Student: The target is a NIPSNAP domain-containing protein from Pseudomonadota: MFISNWIFRSAPGTQAQVLEDSQDYKRLWEKHGANECHLFTIQGGDMGCMSFIAQFDSAEAFGKTNDSIAVDPEFQALVAKTASLGGQWVRHNLARAVF

The starting minibinder is: QTVEEMAFSDEVRQAAREAFREQYDAGEFGDSHEAAHYFLRGFLRSFYFFELGLSFEDANRAVPIANEPLKALVPRLFEEVRAQ

Computed backbone of the complex, before any changes:
């Protein structure tokens, strides 16, 4: 299992809208080839952040899906909407399951 | 520095080399140049944004510009790790 993990910090007062929009992120990532997506609010460590995880069969599957979604106009509009709310993308981690 | 100049700078090449080596050592690619190439395109898209400070728009423009030199780099990366 290979994971793409986007960590985001919402601007004050915008978390509920970002959480709502995350359902569209899940739909779009799955449309383009992610097996399953989950959104977490981080309750320790990076306090105040959210983690959007997309799961893939391999690093190759991630790369193909990332190419496909990047040129989707609906995804581009969603990314622009997220930016208009004033939050910050903190980190993008790529991880492989050891077990 | 323009997007064209940044897309496959020495810093980008070094980042791709390091990311390749980690995934290769983990057995993620096997011998597949195609798998490594797809992964590295995805890795670089976020690298441009987070590490080089490009906008998402400019990162999306940088990936196609880097595509052919990155594709040419992949066989050399496999040669380098096998020589060790």
């Amino acid at each position: 299992m290979f994971i793409s993990n986007w960590i985001f910090r919402s601007a004050p007062g915008t978390q509920a809208q970002v959480l709502e929009d995350s359902q569209d992120y899940k739909r779009l990532w799955e449309k383009h080839g992610a097996n399953e997506c989950h959104l977490f609010t981080i309750q320790g460590g990076d306090m105040g952040c959210m983690s959007f995880i997309a799961q893939f069969d391999s690093a190759e599957a991630f790369g193909k899906t990332n190419d496909s979604i990047a040129v989707d106009p609906e995804f581009q509009a969603l990314v622009a909407k997220t930016a208009s709310l004033g939050g910050q993308w903190v980190r993008h981690n790529l991880a492989r399951a050891v077990f | 520095q323009t997007v064209e100049e940044m897309a496959f700078s020495d810093e980008v090449r070094q980042a791709a080399r390091e990311a390749f080596r980690e995934q290769y050592d983990a057995g993620e690619f096997g011998d597949s140049h195609e798998a490594a190439h797809y992964f590295l395109r995805g890795f670089l898209r976020s690298f441009y944004f987070f590490e080089l400070g490009l906008s998402f728009e400019d990162a999306n423009r940088a990936v196609p510009i880097a595509n052919e030199p990155l594709k040419a780099l992949v066989p050399r990366l496999f040669e380098e790790v096998r020589a060790q």

All structures and binding effects here are computed, not measured.

The first candidate is R13E+H33E, at binder positions with no lasting target contact. Is that favourable?

Tutor: It is predicted to be about neutral. Neither glutamate engages the target, which probably explains why. The starting design remains the baseline.

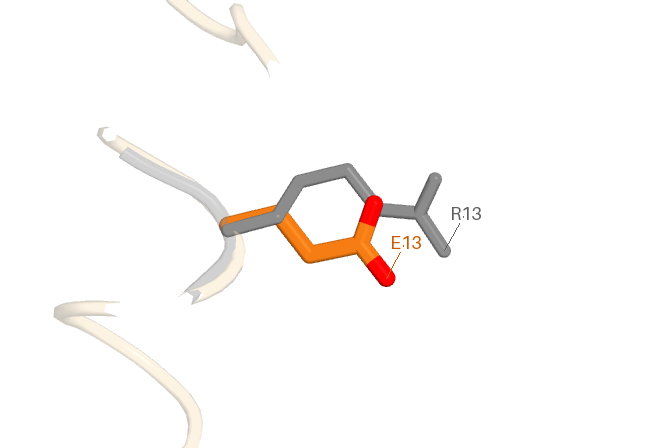
R13E, with no target residue near enough to draw; close-ups show old side chains in gray, new ones in orange and target residues in blue. Here and below, any dashes link polar atoms that lie close in one sampled model; the description keeps to bonds found in a majority of the models.

Student: The binder's loop residue E28 hydrogen-bonds to target A59's backbone and rests against A59 and R96. Y38, in binder helix 3, lies against target E60, G63 and K64. Would I regret ordering E28D+Y38S?

Tutor: Probably; predicted binding gets far worse. D28 touches only target A59, and S38 hardly reaches its neighbours. Aspartate may be too short for the hydrogen bond, though either edit could be responsible.

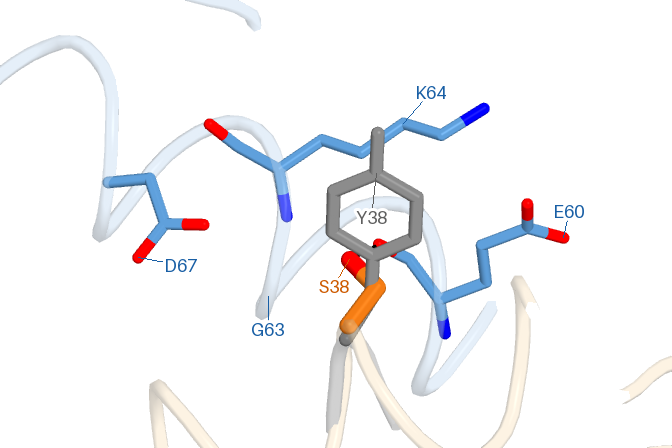
Y38S beside target E60, G63, K64 and D67.

Student: In helix 3, A35 touches target E60 and R41 forms a salt bridge with target D67. Does A35S+R41K make the binder less effective?

Tutor: Yes, far less, by prediction. S35 adds a hydrogen bond to target E60 and K41 keeps the bridge, so the contacts don't explain the loss.

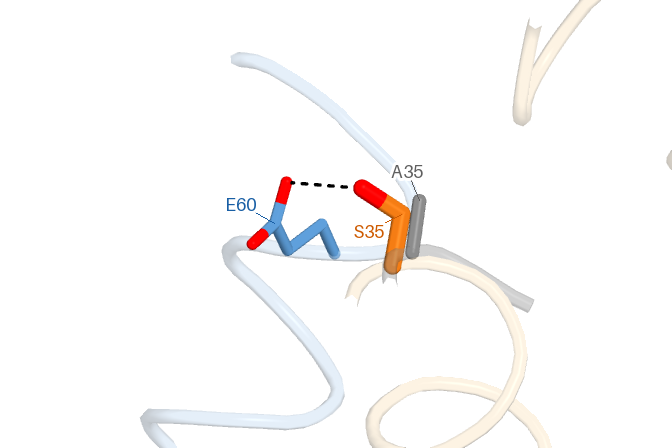
A35S beside target E60.

Student: Is E28L+Y38G favourable? It replaces the glutamate bonded to target A59 and the ring against target G63 and K64.

Tutor: No, it is computed to be strongly unfavourable. No reliable binding position emerges. Leucine's side chain cannot hydrogen-bond and glycine can loosen a helix; either might contribute.

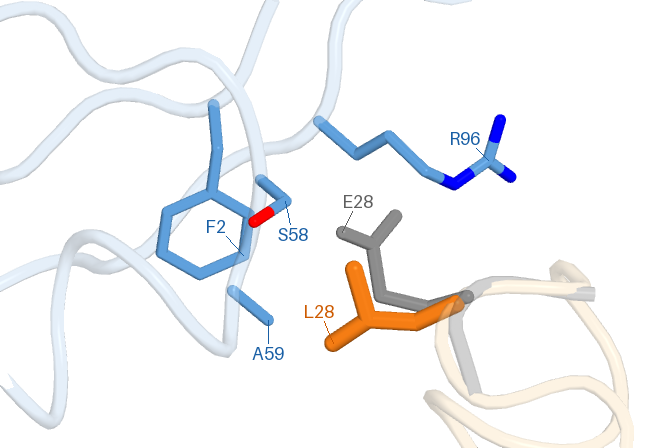
E28L overlaid on the baseline pose, near target F2, S58, A59 and R96.

Student: Would I regret E28Q+G42S? Besides changing target A59's partner, it replaces a helix 3 glycine that grazes target F62 and N66.

Tutor: Probably; modelled binding falls sharply. The binder's placement becomes uncertain. Perhaps E28's charge matters, or serine crowds a spot that suits glycine.

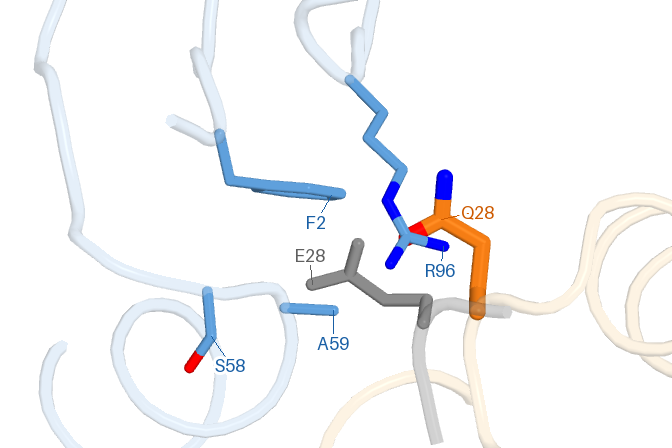
E28Q near target F2, S58, A59 and R96.

Student: A26, in helix 2, touches target R96, while Y38 covers target E60, G63 and K64. Is the binder less effective with A26L+Y38A?

Tutor: Yes, predicted binding is weaker. A38 only brushes those residues. L26 keeps its contact and adds a backbone hydrogen bond to target R96, while binder E28 and E34 gain salt bridges to target R96 and K64, respectively. Extra contacts evidently don't guarantee improvement, and the cause is unclear.

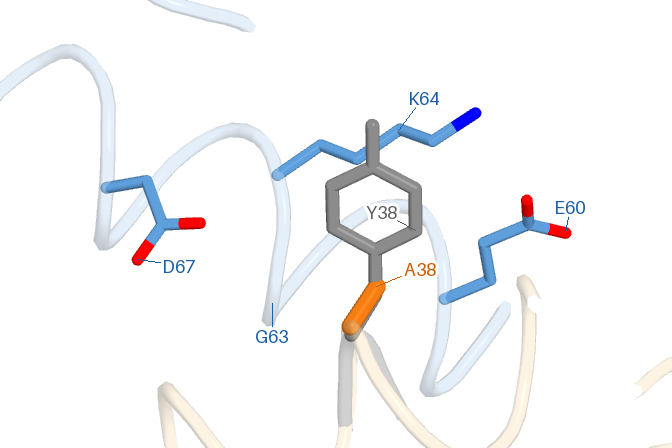
Y38A beside target E60, G63, K64 and D67.

Student: F50, in helix 3, nestles against target W6, W89, V90, R91 and H92. Is E28L+F50L, which also replaces target A59's partner, favourable?

Tutor: No, the prediction is much worse, with no dependable pose. Leucine may cover that broad, aromatic-rich patch poorly, but both candidates containing E28L fare badly.

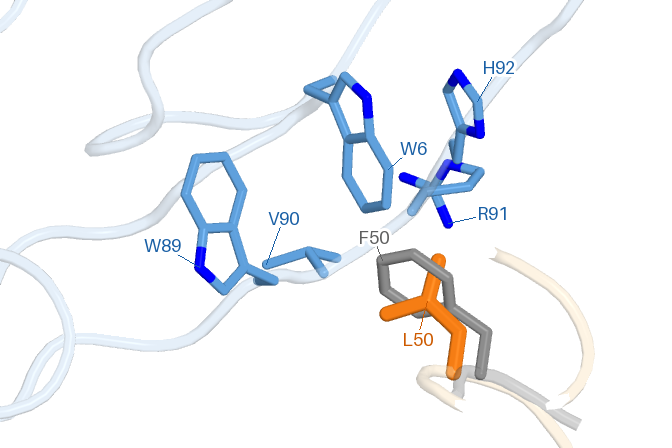
F50L among target W6, W89, V90, R91 and H92.

Student: On the same helix, F43 touches target L94, and R45 bridges to target D67 and touches A70. Would I regret F43I+R45N?

Tutor: Probably; expected binding drops steeply, and the complex is uncertain. Neutral asparagine cannot make the salt bridge, and branched isoleucine may fit less well than the ring.

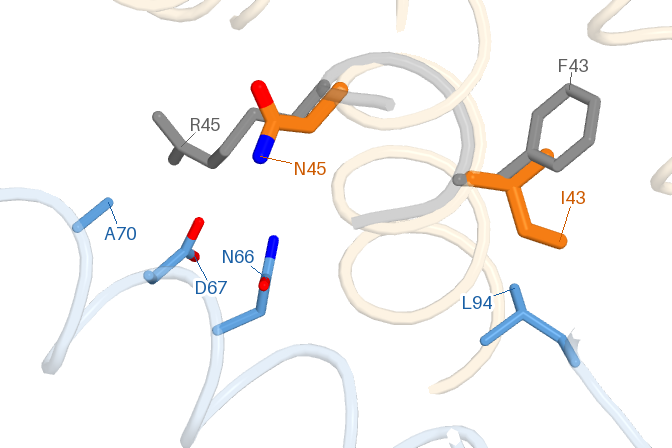
F43I+R45N overlaid on the baseline pose, near target N66, D67, A70 and L94.

Student: Does E28G+A35V, changing the partners of target A59 and E60, make the binder less effective?

Tutor: Yes, much less in the prediction, which cannot place it reliably. Glycine removes the hydrogen-bonding side chain, and valine may be too bulky for position 35.

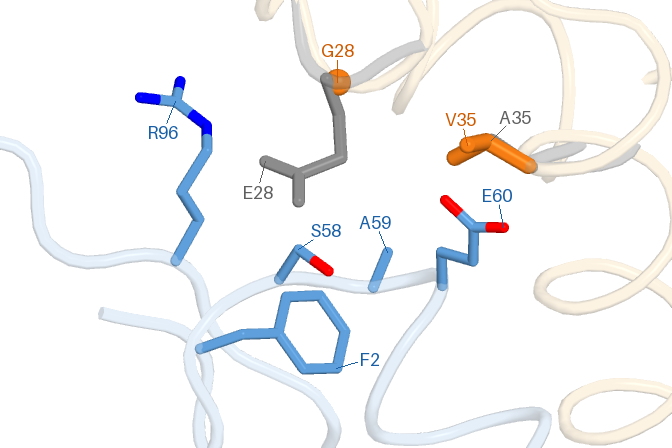
E28G+A35V overlaid on the baseline pose, near target A59, E60 and R96.

Student: F49 leans on target W89, beside F50 on its aromatic patch. Is F49T+F50E favourable?

Tutor: No, it is predicted to be very unfavourable, without a trustworthy pose. Putting a charge against the target's tryptophans is a plausible cause, though the edits aren't separated.

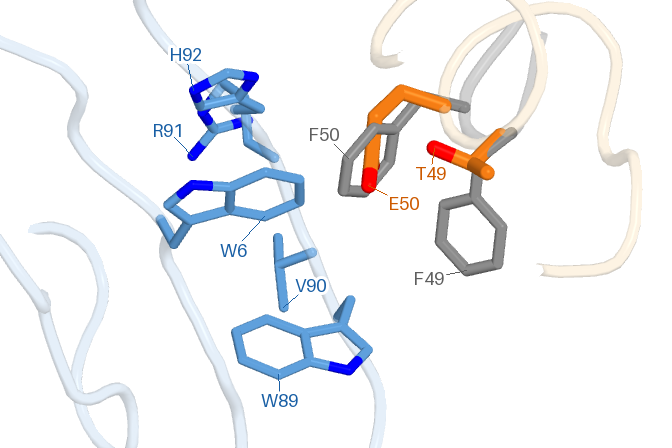
F49T+F50E overlaid on the baseline pose, near target W6, W89 and H92.

Student: Would I regret E28V+A35G, again at the residues touching target A59, R96 and E60?

Tutor: Probably; computed binding is far poorer, and the arrangement is unresolved. Valine cannot replace glutamate's hydrogen bond, and glycine may cost both packing and helix stability.

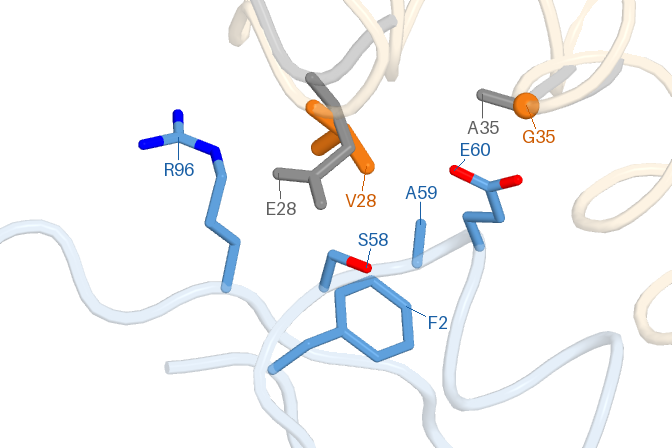
E28V+A35G overlaid on the baseline pose, near target A59, E60 and R96.

Student: R45 pairs with target D67, and F56, in helix 4, meets target W6, V79 and W89. Does R45M+F56L weaken the binder?

Tutor: Yes, greatly, by prediction. No convincing complex emerges. Losing the charge pair, shrinking the hydrophobic contact, or both could account for it.

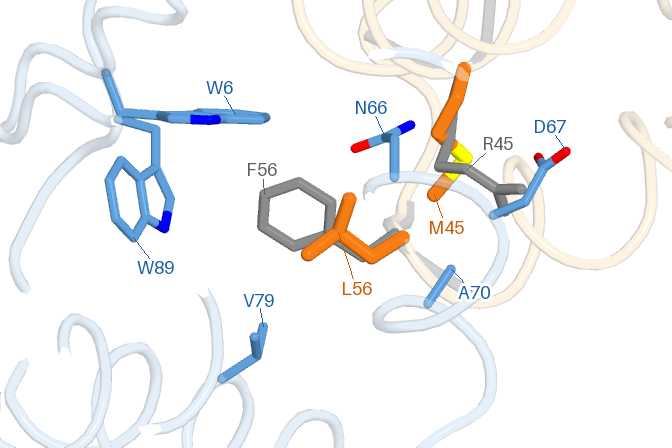
R45M+F56L overlaid on the baseline pose, near target W6, D67, V79 and W89.

Student: A26 contacts target R96, and the binder's loop residue F29 skims target A59. Is A26G+F29I favourable?

Tutor: No, modelled binding is worse. G26 scarcely reaches target R96, and I29 has no stable contact. Binder R45 gains a hydrogen bond to target N66, and F56 trades target W89 for F75. Looser packing around the loop may be responsible.

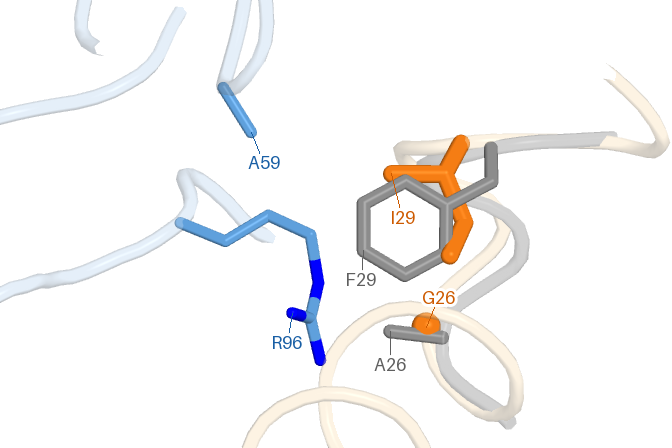
A26G+F29I near target A59 and R96.

Student: A35 meets target E60, and F39, a helical turn along, sits against target F2, A59 and L94. Would I regret A35I+F39H?

Tutor: Probably; predicted binding is much weaker, with no settled placement. Isoleucine may crowd its site, and histidine may be too polar for that hydrophobic patch.

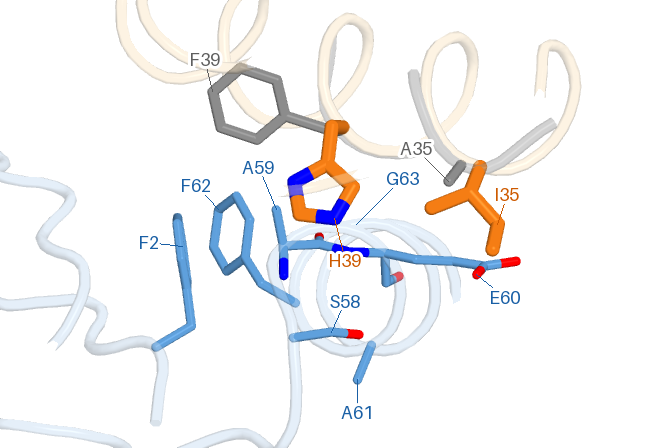
A35I+F39H overlaid on the baseline pose, near target F2, A59, E60 and G63.

Student: Q23, in helix 2, just grazes target F2, and Y38 lies across target E60, G63 and K64. Does Q23M+Y38A make the binder less effective?

Tutor: No, it is predicted to be more effective, and becomes the baseline. M23 settles against target F2, A38 touches target E60, and binder E34 gains a salt bridge to target K64. Methionine plausibly suits the aromatic ring better than polar glutamine. Y38A also appears in a losing candidate, which points towards Q23M, but neither edit is tried alone.

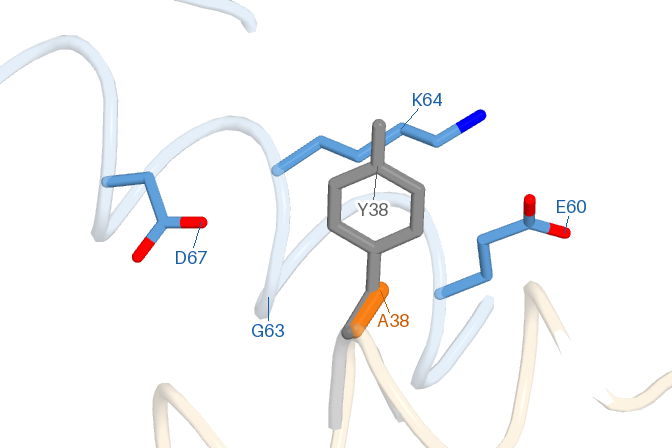
Y38A beside target E60, G63, K64 and D67.

Student: F49 touches target W89, while R61, in helix 4, has no lasting contact. Is adding F49Q+R61K favourable?

Tutor: Yes, predicted binding improves, and both edits join the baseline. Neither new residue steadily touches the target. Binder F56 gains target F75 and Q76 but loses W6, and binder N60 hydrogen-bonds to target A70's backbone. F39 loses target L94, and F50 loses target V90. The binder may be settling differently, engaging helix 4 better.

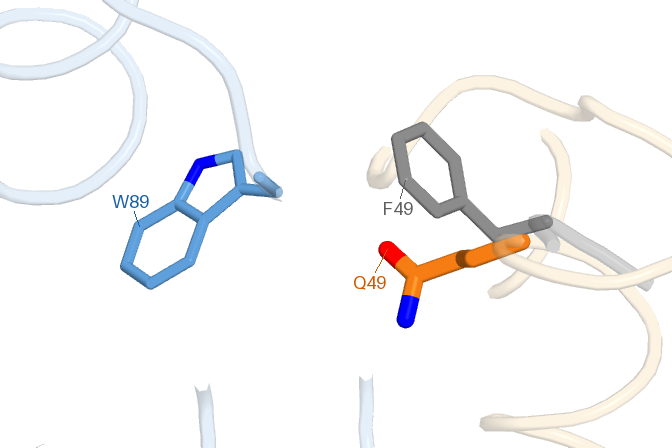
F49Q beside target W89.

Student: Which design is best overall?

Tutor: The one carrying Q23M+Y38A+F49Q+R61K. It has a confidently modelled interface and is predicted to bind far better than the start: QTVEEMAFSDEVRQAAREAFREMYDAGEFGDSHEAAHAFLRGFLRSFYQFELGLSFEDANKAVPIANEPLKALVPRLFEEVRAQ

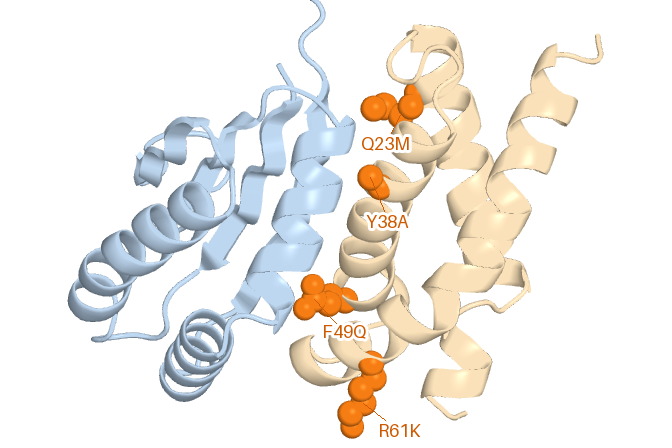
The final complex, with the target pale blue, the binder pale orange and side chains that differ from the start as orange spheres.

Student: What does this target want from a binder?

Tutor: The predictions favour hydrophobic side chains in two regions. In one, binder M23 and F39 meet target F2. In the other, F50 covers target W6, W89, R91 and H92, with F56 against target F75, Q76 and V79.

They also favour keeping the polar links: E28 to target A59's backbone, E34 to target K64, R41 to target D67, S46 to target H92, and N60 to target A70's backbone. Alanine suits binder positions 26 and 35, while 38 and 49 can do without aromatic rings.

Because the edits come in pairs, individual blame stays tentative. Still, the predictions argue against replacing binder E28, A26 or A35, or giving up the rings of F39, F43, F50 and F56. Candidates changing R41, G42 or R45 also fare poorly.